Interviewer: The target is a DUF4154 domain-containing protein from Sphingomonas: MPAAIVFEPNNTSSLAEASAIERAVGSGISIGNATIRTRRVPVTALDSLKGYRVAFVTTGTRADYDQIAAVATRHGVVTITSDRSCVLTARCVVGIENGTRVQITVSRSAARAVKARFGSAFLMLVKEI

The starting nanobody, numbered sequentially along its chain, is: QVQLQESGGGLVQAGGSLRLSCAASGTTVSTNKMGWYRQAPGKEREFVATINTDGDTRYADSVKGRFTISRDNAKNTVYLQMNSLKPEDTAVYYCAVRALAPWSSRYWGIYWGQGTQVTVSS

The predicted pose of the binder on its target:
């Protein structure tokens, strides 16, 4: 099962973040009968998100958050970000922040827009906004 | 060590009421997200209700208007008032708390009680 990594080709920090996500996933993560693998999707080819259920959104794509959110909503794609502002503005669904404690935040309205379904135990762990 | 003890389950006729209690130790109900979940035979455990640290509550659609989650900070206890009970409410009900994992101060974990049986007969 592919997961998209949305990046800006002309932004070095976006490329570095994409590489870090690829390293964290490695050759794939097995979940049940599926292996989750990453594939890069440049902001110039967002129509490719149609084939994904999950997309990591790099912070270097901040200028394109509205377009990314529109495409994600159209195709029911759950977006994951490390940028709190994307979640607070309901342009991303899930945010992961590495502070003193790891905090996972979910935008209720963005989750509804993409028709996300989360396991009930996951919702105990997150902060909904 | 976080421990949750549920009580108040039992057999009740449809249309009846029950109040479940969850006494917490090793954690504080006023400073942690608390919840109630349930599991019917052959089904996955499902969300019923949560109460956040600021007092914000959320309910599954199937129980809205009938169930109320609340807490008593002085007794370190969370409650689930269940009214207008239906046979489909029959399940084992679990109390849950989000608290720091025992192996790290950086990560959250979920601690569960042992559960209390609620049986609603028609």
């Amino acid at each position: 099962m592919p997961a998209a990594i949305v990046f800006e080709p002309n932004n070095t920090s976006s490329l570095a973040e994409a590489s870090a996500i690829e390293r964290a996933v490695g050759s794939g993560i097995s979940i049940g009968n599926a292996t989750i693998r990453t594939r890069r999707v440049p902001v110039t080819a967002l129509d490719s998100l149609k084939g994904y259920r999950v997309a990591f959104v790099t912070t270097g794509t901040r200028a394109d958050y509205d377009q990314i959110a529109a495409v994600a909503t159209r195709h029911g794609v759950v977006t994951i970000t490390s940028d709190r502002s994307c979640v607070l503005t309901a342009r991303c669904v899930v945010g992961i922040e590495n502070g003193t404690r790891v905090q996972i935040t979910v935008s209720r309205s963005a989750a509804r827009a993409v028709k996300a379904r989360f396991g009930s135990a996951f919702l105990m762990l997150v902060k909904e906004i | 060590q976080v421990q949750l003890q549920e009580s108040g389950g039992g057999l009740v006729q449809a249309g009846g009421s029950l109040r479940l209690s969850c006494a917490a130790s090793g954690t504080t109900v006023s400073t942690n997200k608390m919840g109630w979940y349930r599991q019917a035979p052959g089904k996955e455990r499902e969300f019923v209700a949560t109460i956040n640290t600021d007092g914000d509550t959320r309910y599954a659609d199937s129980v809205k208007g009938r169930f109320t989650i609340s807490r008593d900070n002085a007794k370190n206890t969370v409650y689930l008032q269940m009214n207008s009970l239906k046979p489909e409410d029959t399940a084992v009900y679990y109390c849950a708390v989000r608290a720091l994992a025992p192996w790290s101060s950086r990560y959250w974990g979920i601690y569960w009680g042992q559960g209390t049986q609620v049986t609603v007969s028609s």

Designer: Every structure and change in binding here is a computed prediction, unconfirmed by measurement.

Interviewer: The binder's W108, in CDR3, packs against the target's R101. What does W108Y do to binding?

Designer: It enhances predicted binding, and this mutant becomes the running best. Tyrosine still rests against R101. A flat ring can stack on arginine, and the smaller one may fit more comfortably, though the contacts don't explain the gain.

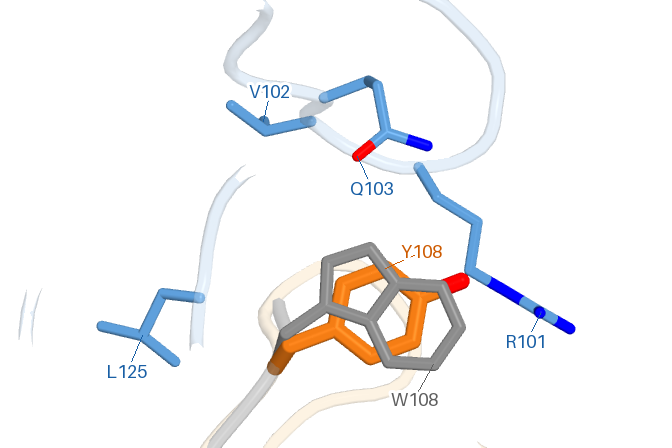
W108Y beside the target's R101, V102, Q103 and L125, with the old side chain gray, the new one orange and target residues blue. Throughout, dashed lines are the polar contacts of just the one model drawn; some don't hold up in repeat predictions, and the text doesn't count them.

Interviewer: R98, also in CDR3, lies against the target's M124 and L125 and hydrogen-bonds to Q103 and the L125 backbone. Does R98L raise, lower or preserve binding?

Designer: It lowers it sharply in the prediction, leaving no reliable bound structure. Leucine is hydrophobic enough for those neighbors, but probably fails because its side chain cannot donate a hydrogen bond.

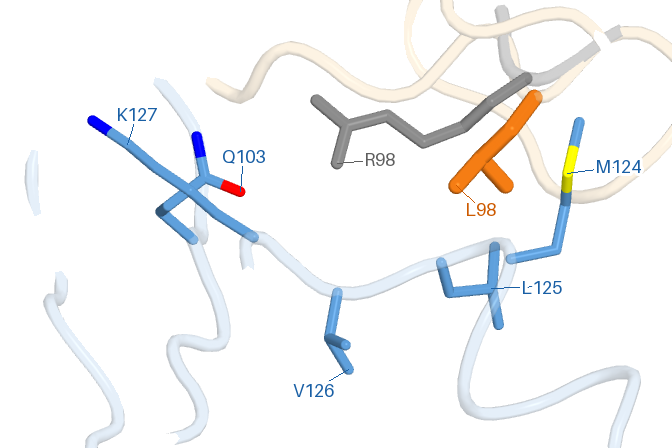
R98L laid onto the earlier pose, near the target's Q103, M124 and L125.

Interviewer: In CDR1, K33 contacts the target's M124 and hydrogen-bonds to the backbone of L123, M124 and V126. Would K33Y be a gain or a loss?

Designer: A large predicted loss, with no convincing placement on the target. Lysine's ammonium group can serve several backbone carbonyls at once, which a single hydroxyl on a rigid ring is unlikely to match.

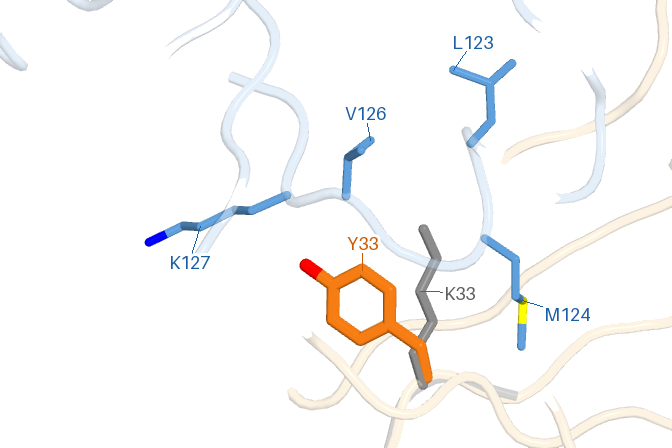
K33Y superimposed on the earlier pose, with the target's L123, M124, V126 and K127.

Interviewer: I110, in CDR3, sits against the target's A121, M124 and L125. How does I110H affect binding?

Designer: It is predicted to impair it badly, and the binding arrangement becomes uncertain. That helical patch is nonpolar, so histidine's polar ring may be poorly matched in both chemistry and shape.

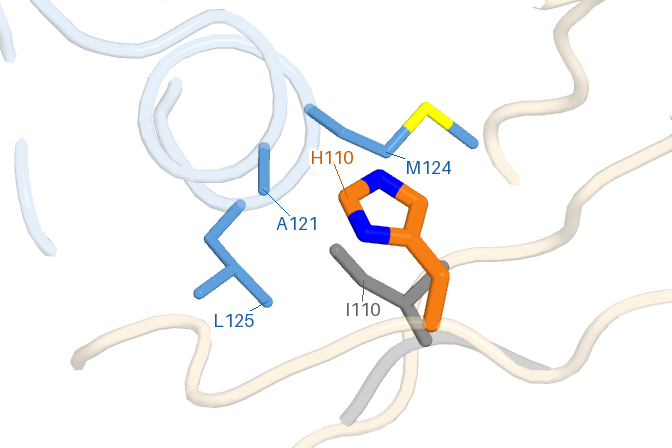
I110H laid onto the earlier pose, beside the target's A121, M124 and L125.

Interviewer: Does I110M, facing those same three residues, strengthen, weaken or maintain binding?

Designer: It greatly weakens modelled binding, again without a trustworthy pose. Methionine is nonpolar, so that property alone seems insufficient. The site may want a compact, branched side chain rather than a long, flexible one.

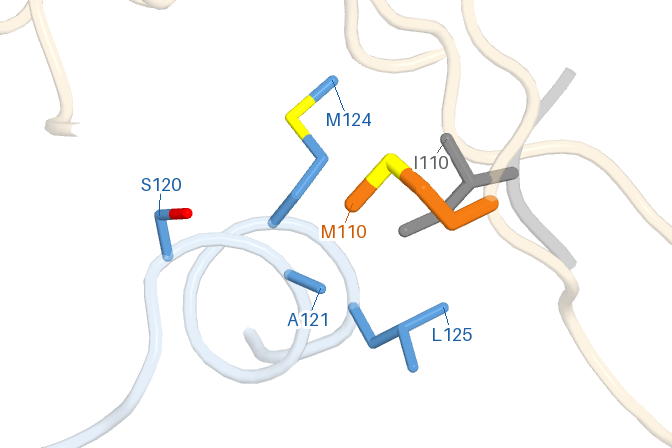
I110M with the target's S120, A121, M124 and L125.

Interviewer: Back at R98, with its bonds to the target's Q103 and L125 backbone and its packing on M124 and L125, would R98K help or hurt?

Designer: Neither: predicted binding is about the same, and the running best stands. Lysine keeps the backbone bond and packing at L125 but gives up Q103 and M124. That suggests the key feature is a long, positively charged donor reaching the backbone.

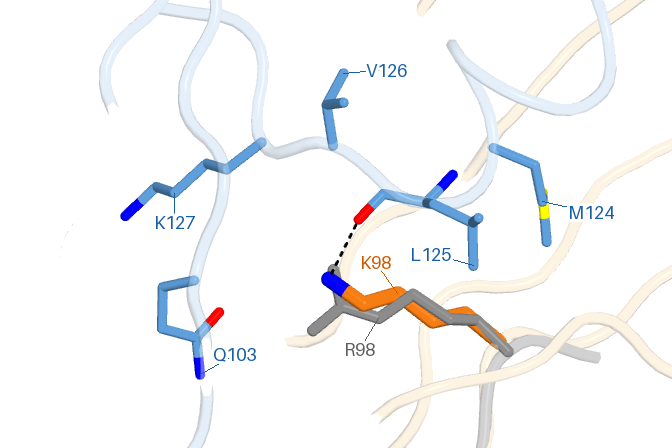
R98K among the target's Q103, M124, L125, V126 and K127.

Interviewer: L100, in CDR3, leans on the target's R101. What does L100G do?

Designer: It severely impairs computed binding, and no dependable complex emerges. Glycine removes the side chain that meets R101 and may also loosen the loop. This swap cannot separate those effects.

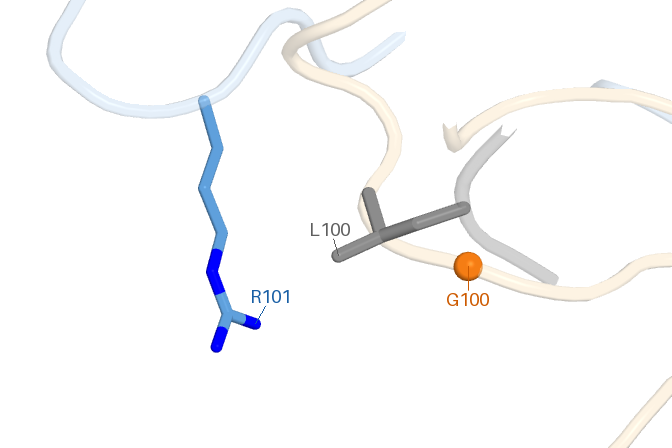
L100G near the target's R101.

Interviewer: The binder's Y108 also rests on R101. Does Y108L raise, lower or preserve binding?

Designer: The prediction has it falling steeply, with the binder's position unresolved. Tryptophan and tyrosine both work here, so a flat aromatic face against the arginine probably matters more than hydrophobic bulk.

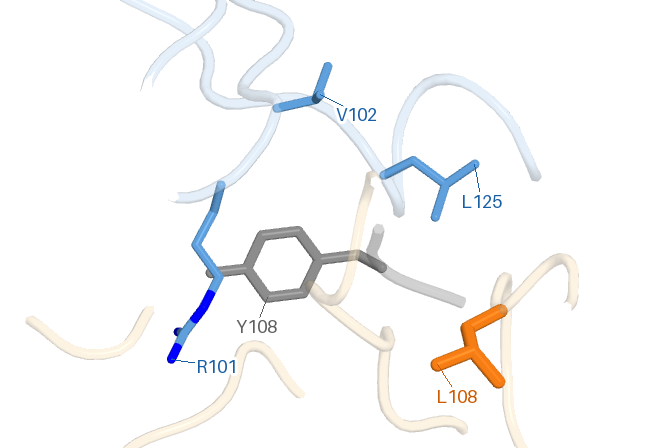
Y108L superimposed on the earlier pose, with the target's R101, V102 and L125.

Interviewer: T50, in CDR2, only grazes the target's M124. Is T50D a gain or a loss?

Designer: A heavy loss in the model, which finds no credible way to seat the binder. The slight original contact explains little, but burying a negative charge beside methionine could be costly.

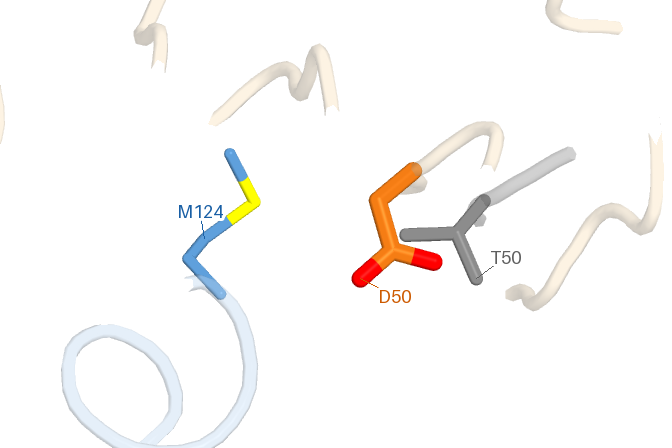
T50D beside the target's M124.

Interviewer: R98 still bonds to the target's Q103 and L125 backbone while touching M124 and L125. What is the effect of R98P?

Designer: Expected binding is far worse, with no reliable pose. Like leucine, proline lacks the donor that arginine and lysine share, and it may also distort the base of CDR3.

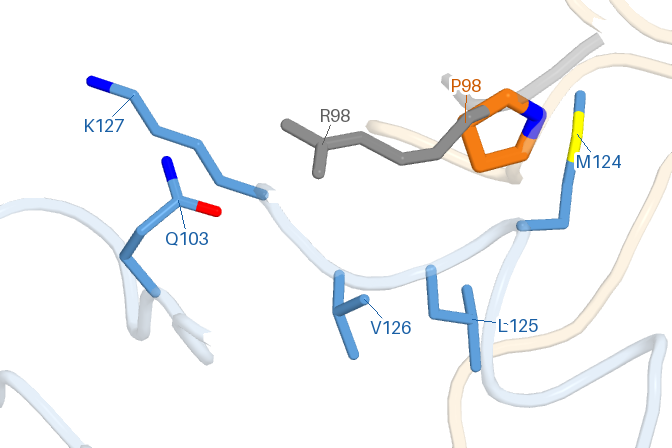
R98P laid onto the earlier pose, near the target's Q103, M124 and L125.

Interviewer: Does I110V, where isoleucine meets the target's A121, M124 and L125, increase, reduce or maintain binding?

Designer: It increases predicted binding, so V110 joins Y108 in the running best. Valine keeps M124 and L125 but releases A121, which the binder's framework W112 now touches. The binder's A96 gains contact with M124, while R98 loses it. Valine retains isoleucine's branching, unlike histidine or methionine, and its smaller size may let the neighbors settle closer.

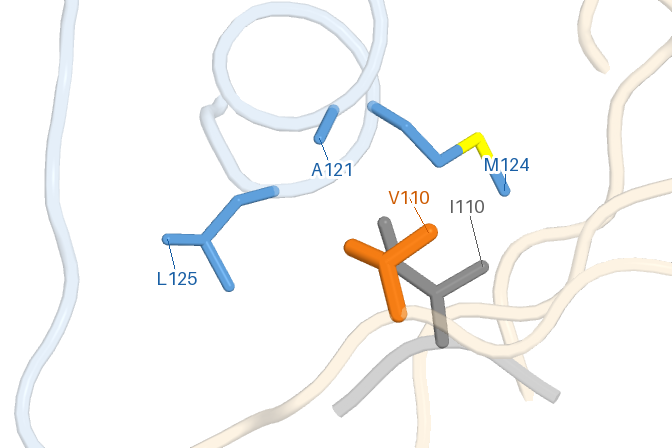
I110V against the target's A121, M124 and L125.

Interviewer: K33 bonds to the target's backbone at L123, M124 and V126, and packs against M124. Would K33L help or hurt?

Designer: It hurts greatly in the prediction, and the complex is left poorly defined. Leucine might keep some packing, but both it and tyrosine lack the ammonium group, which points to those backbone bonds as the anchor.

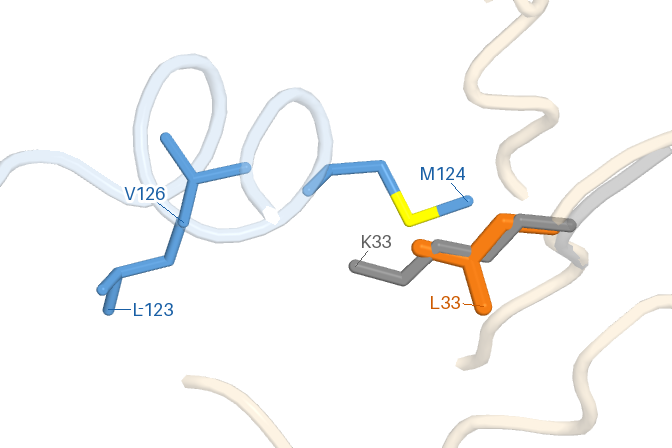
K33L superimposed on the earlier pose, with the target's L123, M124 and V126.

Interviewer: G35, in CDR1, makes only faint contact with the target's M124. What does G35Y do to binding?

Designer: It drastically impairs modelled binding, giving no convincing bound structure. Glycine probably leaves room for M124, and a tyrosine ring would crowd that space.

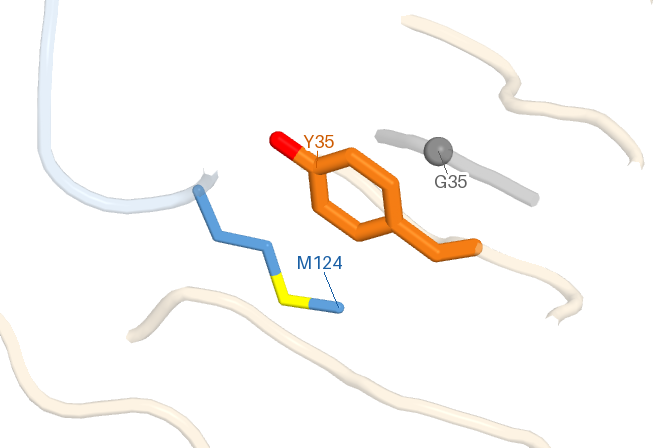
G35Y next to the target's M124.

Interviewer: The binder's R58, in CDR2, lies against the target's R108, putting two positive charges close together. Does R58Y raise, lower or preserve binding?

Designer: It roughly preserves predicted binding, and the running best keeps R58. Tyrosine only brushes the target's R108 and E128. Any relief from repulsion may be offset by lost packing, or the position may simply matter little.

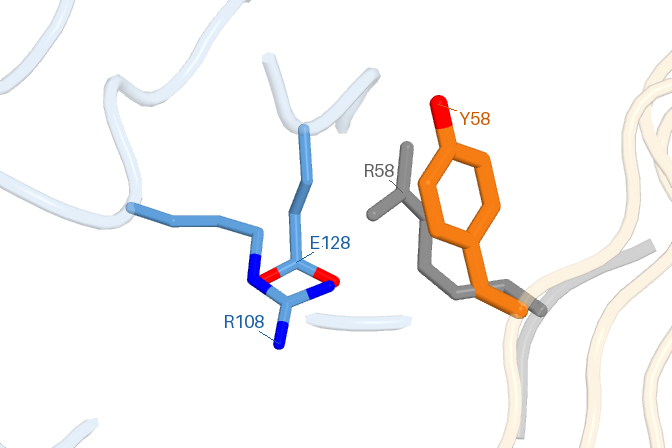
R58Y with the target's R108 and E128.

Interviewer: N52, in CDR2, has no consistent contact with the target. Would N52E be a gain or a loss?

Designer: A predicted gain, and E52 is carried into the running best. It lightly touches the target's V126 and K127, while the binder's R98 moves its backbone hydrogen bond from L125 to V126. Attraction between glutamate and K127 could contribute, but no salt bridge appears, so the reason is uncertain.

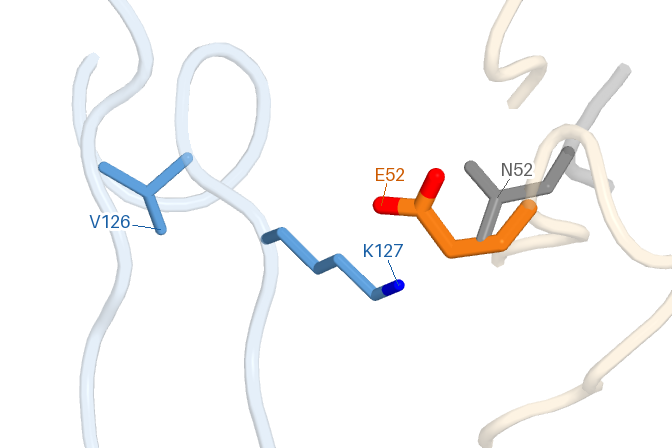
N52E near the target's V126 and K127.

Interviewer: With E52 in place, G35 still just skims the target's M124. How does G35Y affect binding in this background?

Designer: Computed binding is again far worse, with no dependable pose. The same result in both backgrounds supports the idea that M124 needs that space.

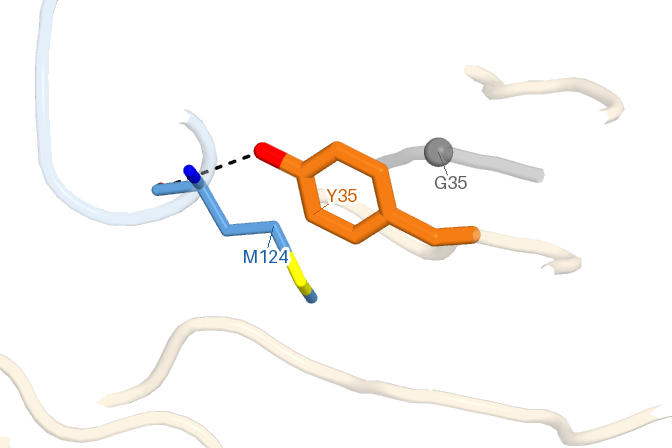
G35Y in the E52 background, beside the target's M124.

Interviewer: Which design is best overall?

Designer: The one carrying W108Y, I110V and N52E. It is predicted to bind far better than the start, although its modelled interface is only moderately confident.

Its sequence is: QVQLQESGGGLVQAGGSLRLSCAASGTTVSTNKMGWYRQAPGKEREFVATIETDGDTRYADSVKGRFTISRDNAKNTVYLQMNSLKPEDTAVYYCAVRALAPWSSRYYGVYWGQGTQVTVSS

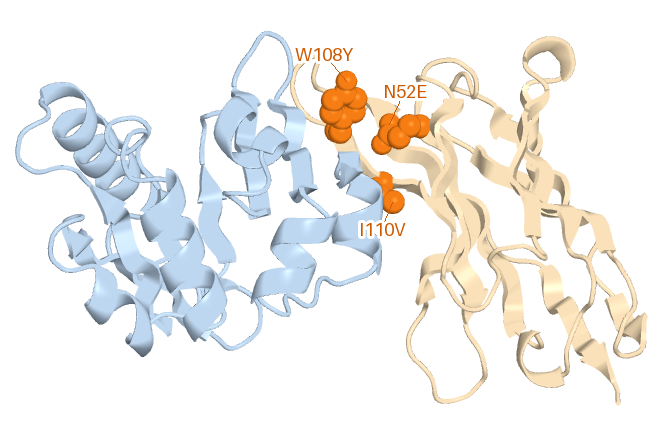
The whole final complex, with the target pale blue, the binder pale orange and the side chains that differ from the start as orange spheres.

Interviewer: What does this target want from a binder?

Designer: The predictions favor a snug fit around the target's M124 and L125, with positively charged donors reaching the nearby backbone. On the binder, that means lysine at 33, arginine or lysine at 98, and a small branched residue at 110, preferably valine. Y37, A96 and W112 also pack on this helical patch, though none is varied here.

At the target's R101, they favor the binder's L100 and an aromatic ring at 108, with tyrosine ahead of tryptophan. The binder's R106 and Y107 contact the adjoining loop and strand, but are likewise untested. At the edge, glutamate is preferred to asparagine at 52, and 58 accepts arginine or tyrosine.

The predictions argue against removing the charged donors at 33 or 98, placing bulk at 35 or aspartate at 50, stripping the side chain from 100, losing the ring at 108, or putting a long or polar residue at 110.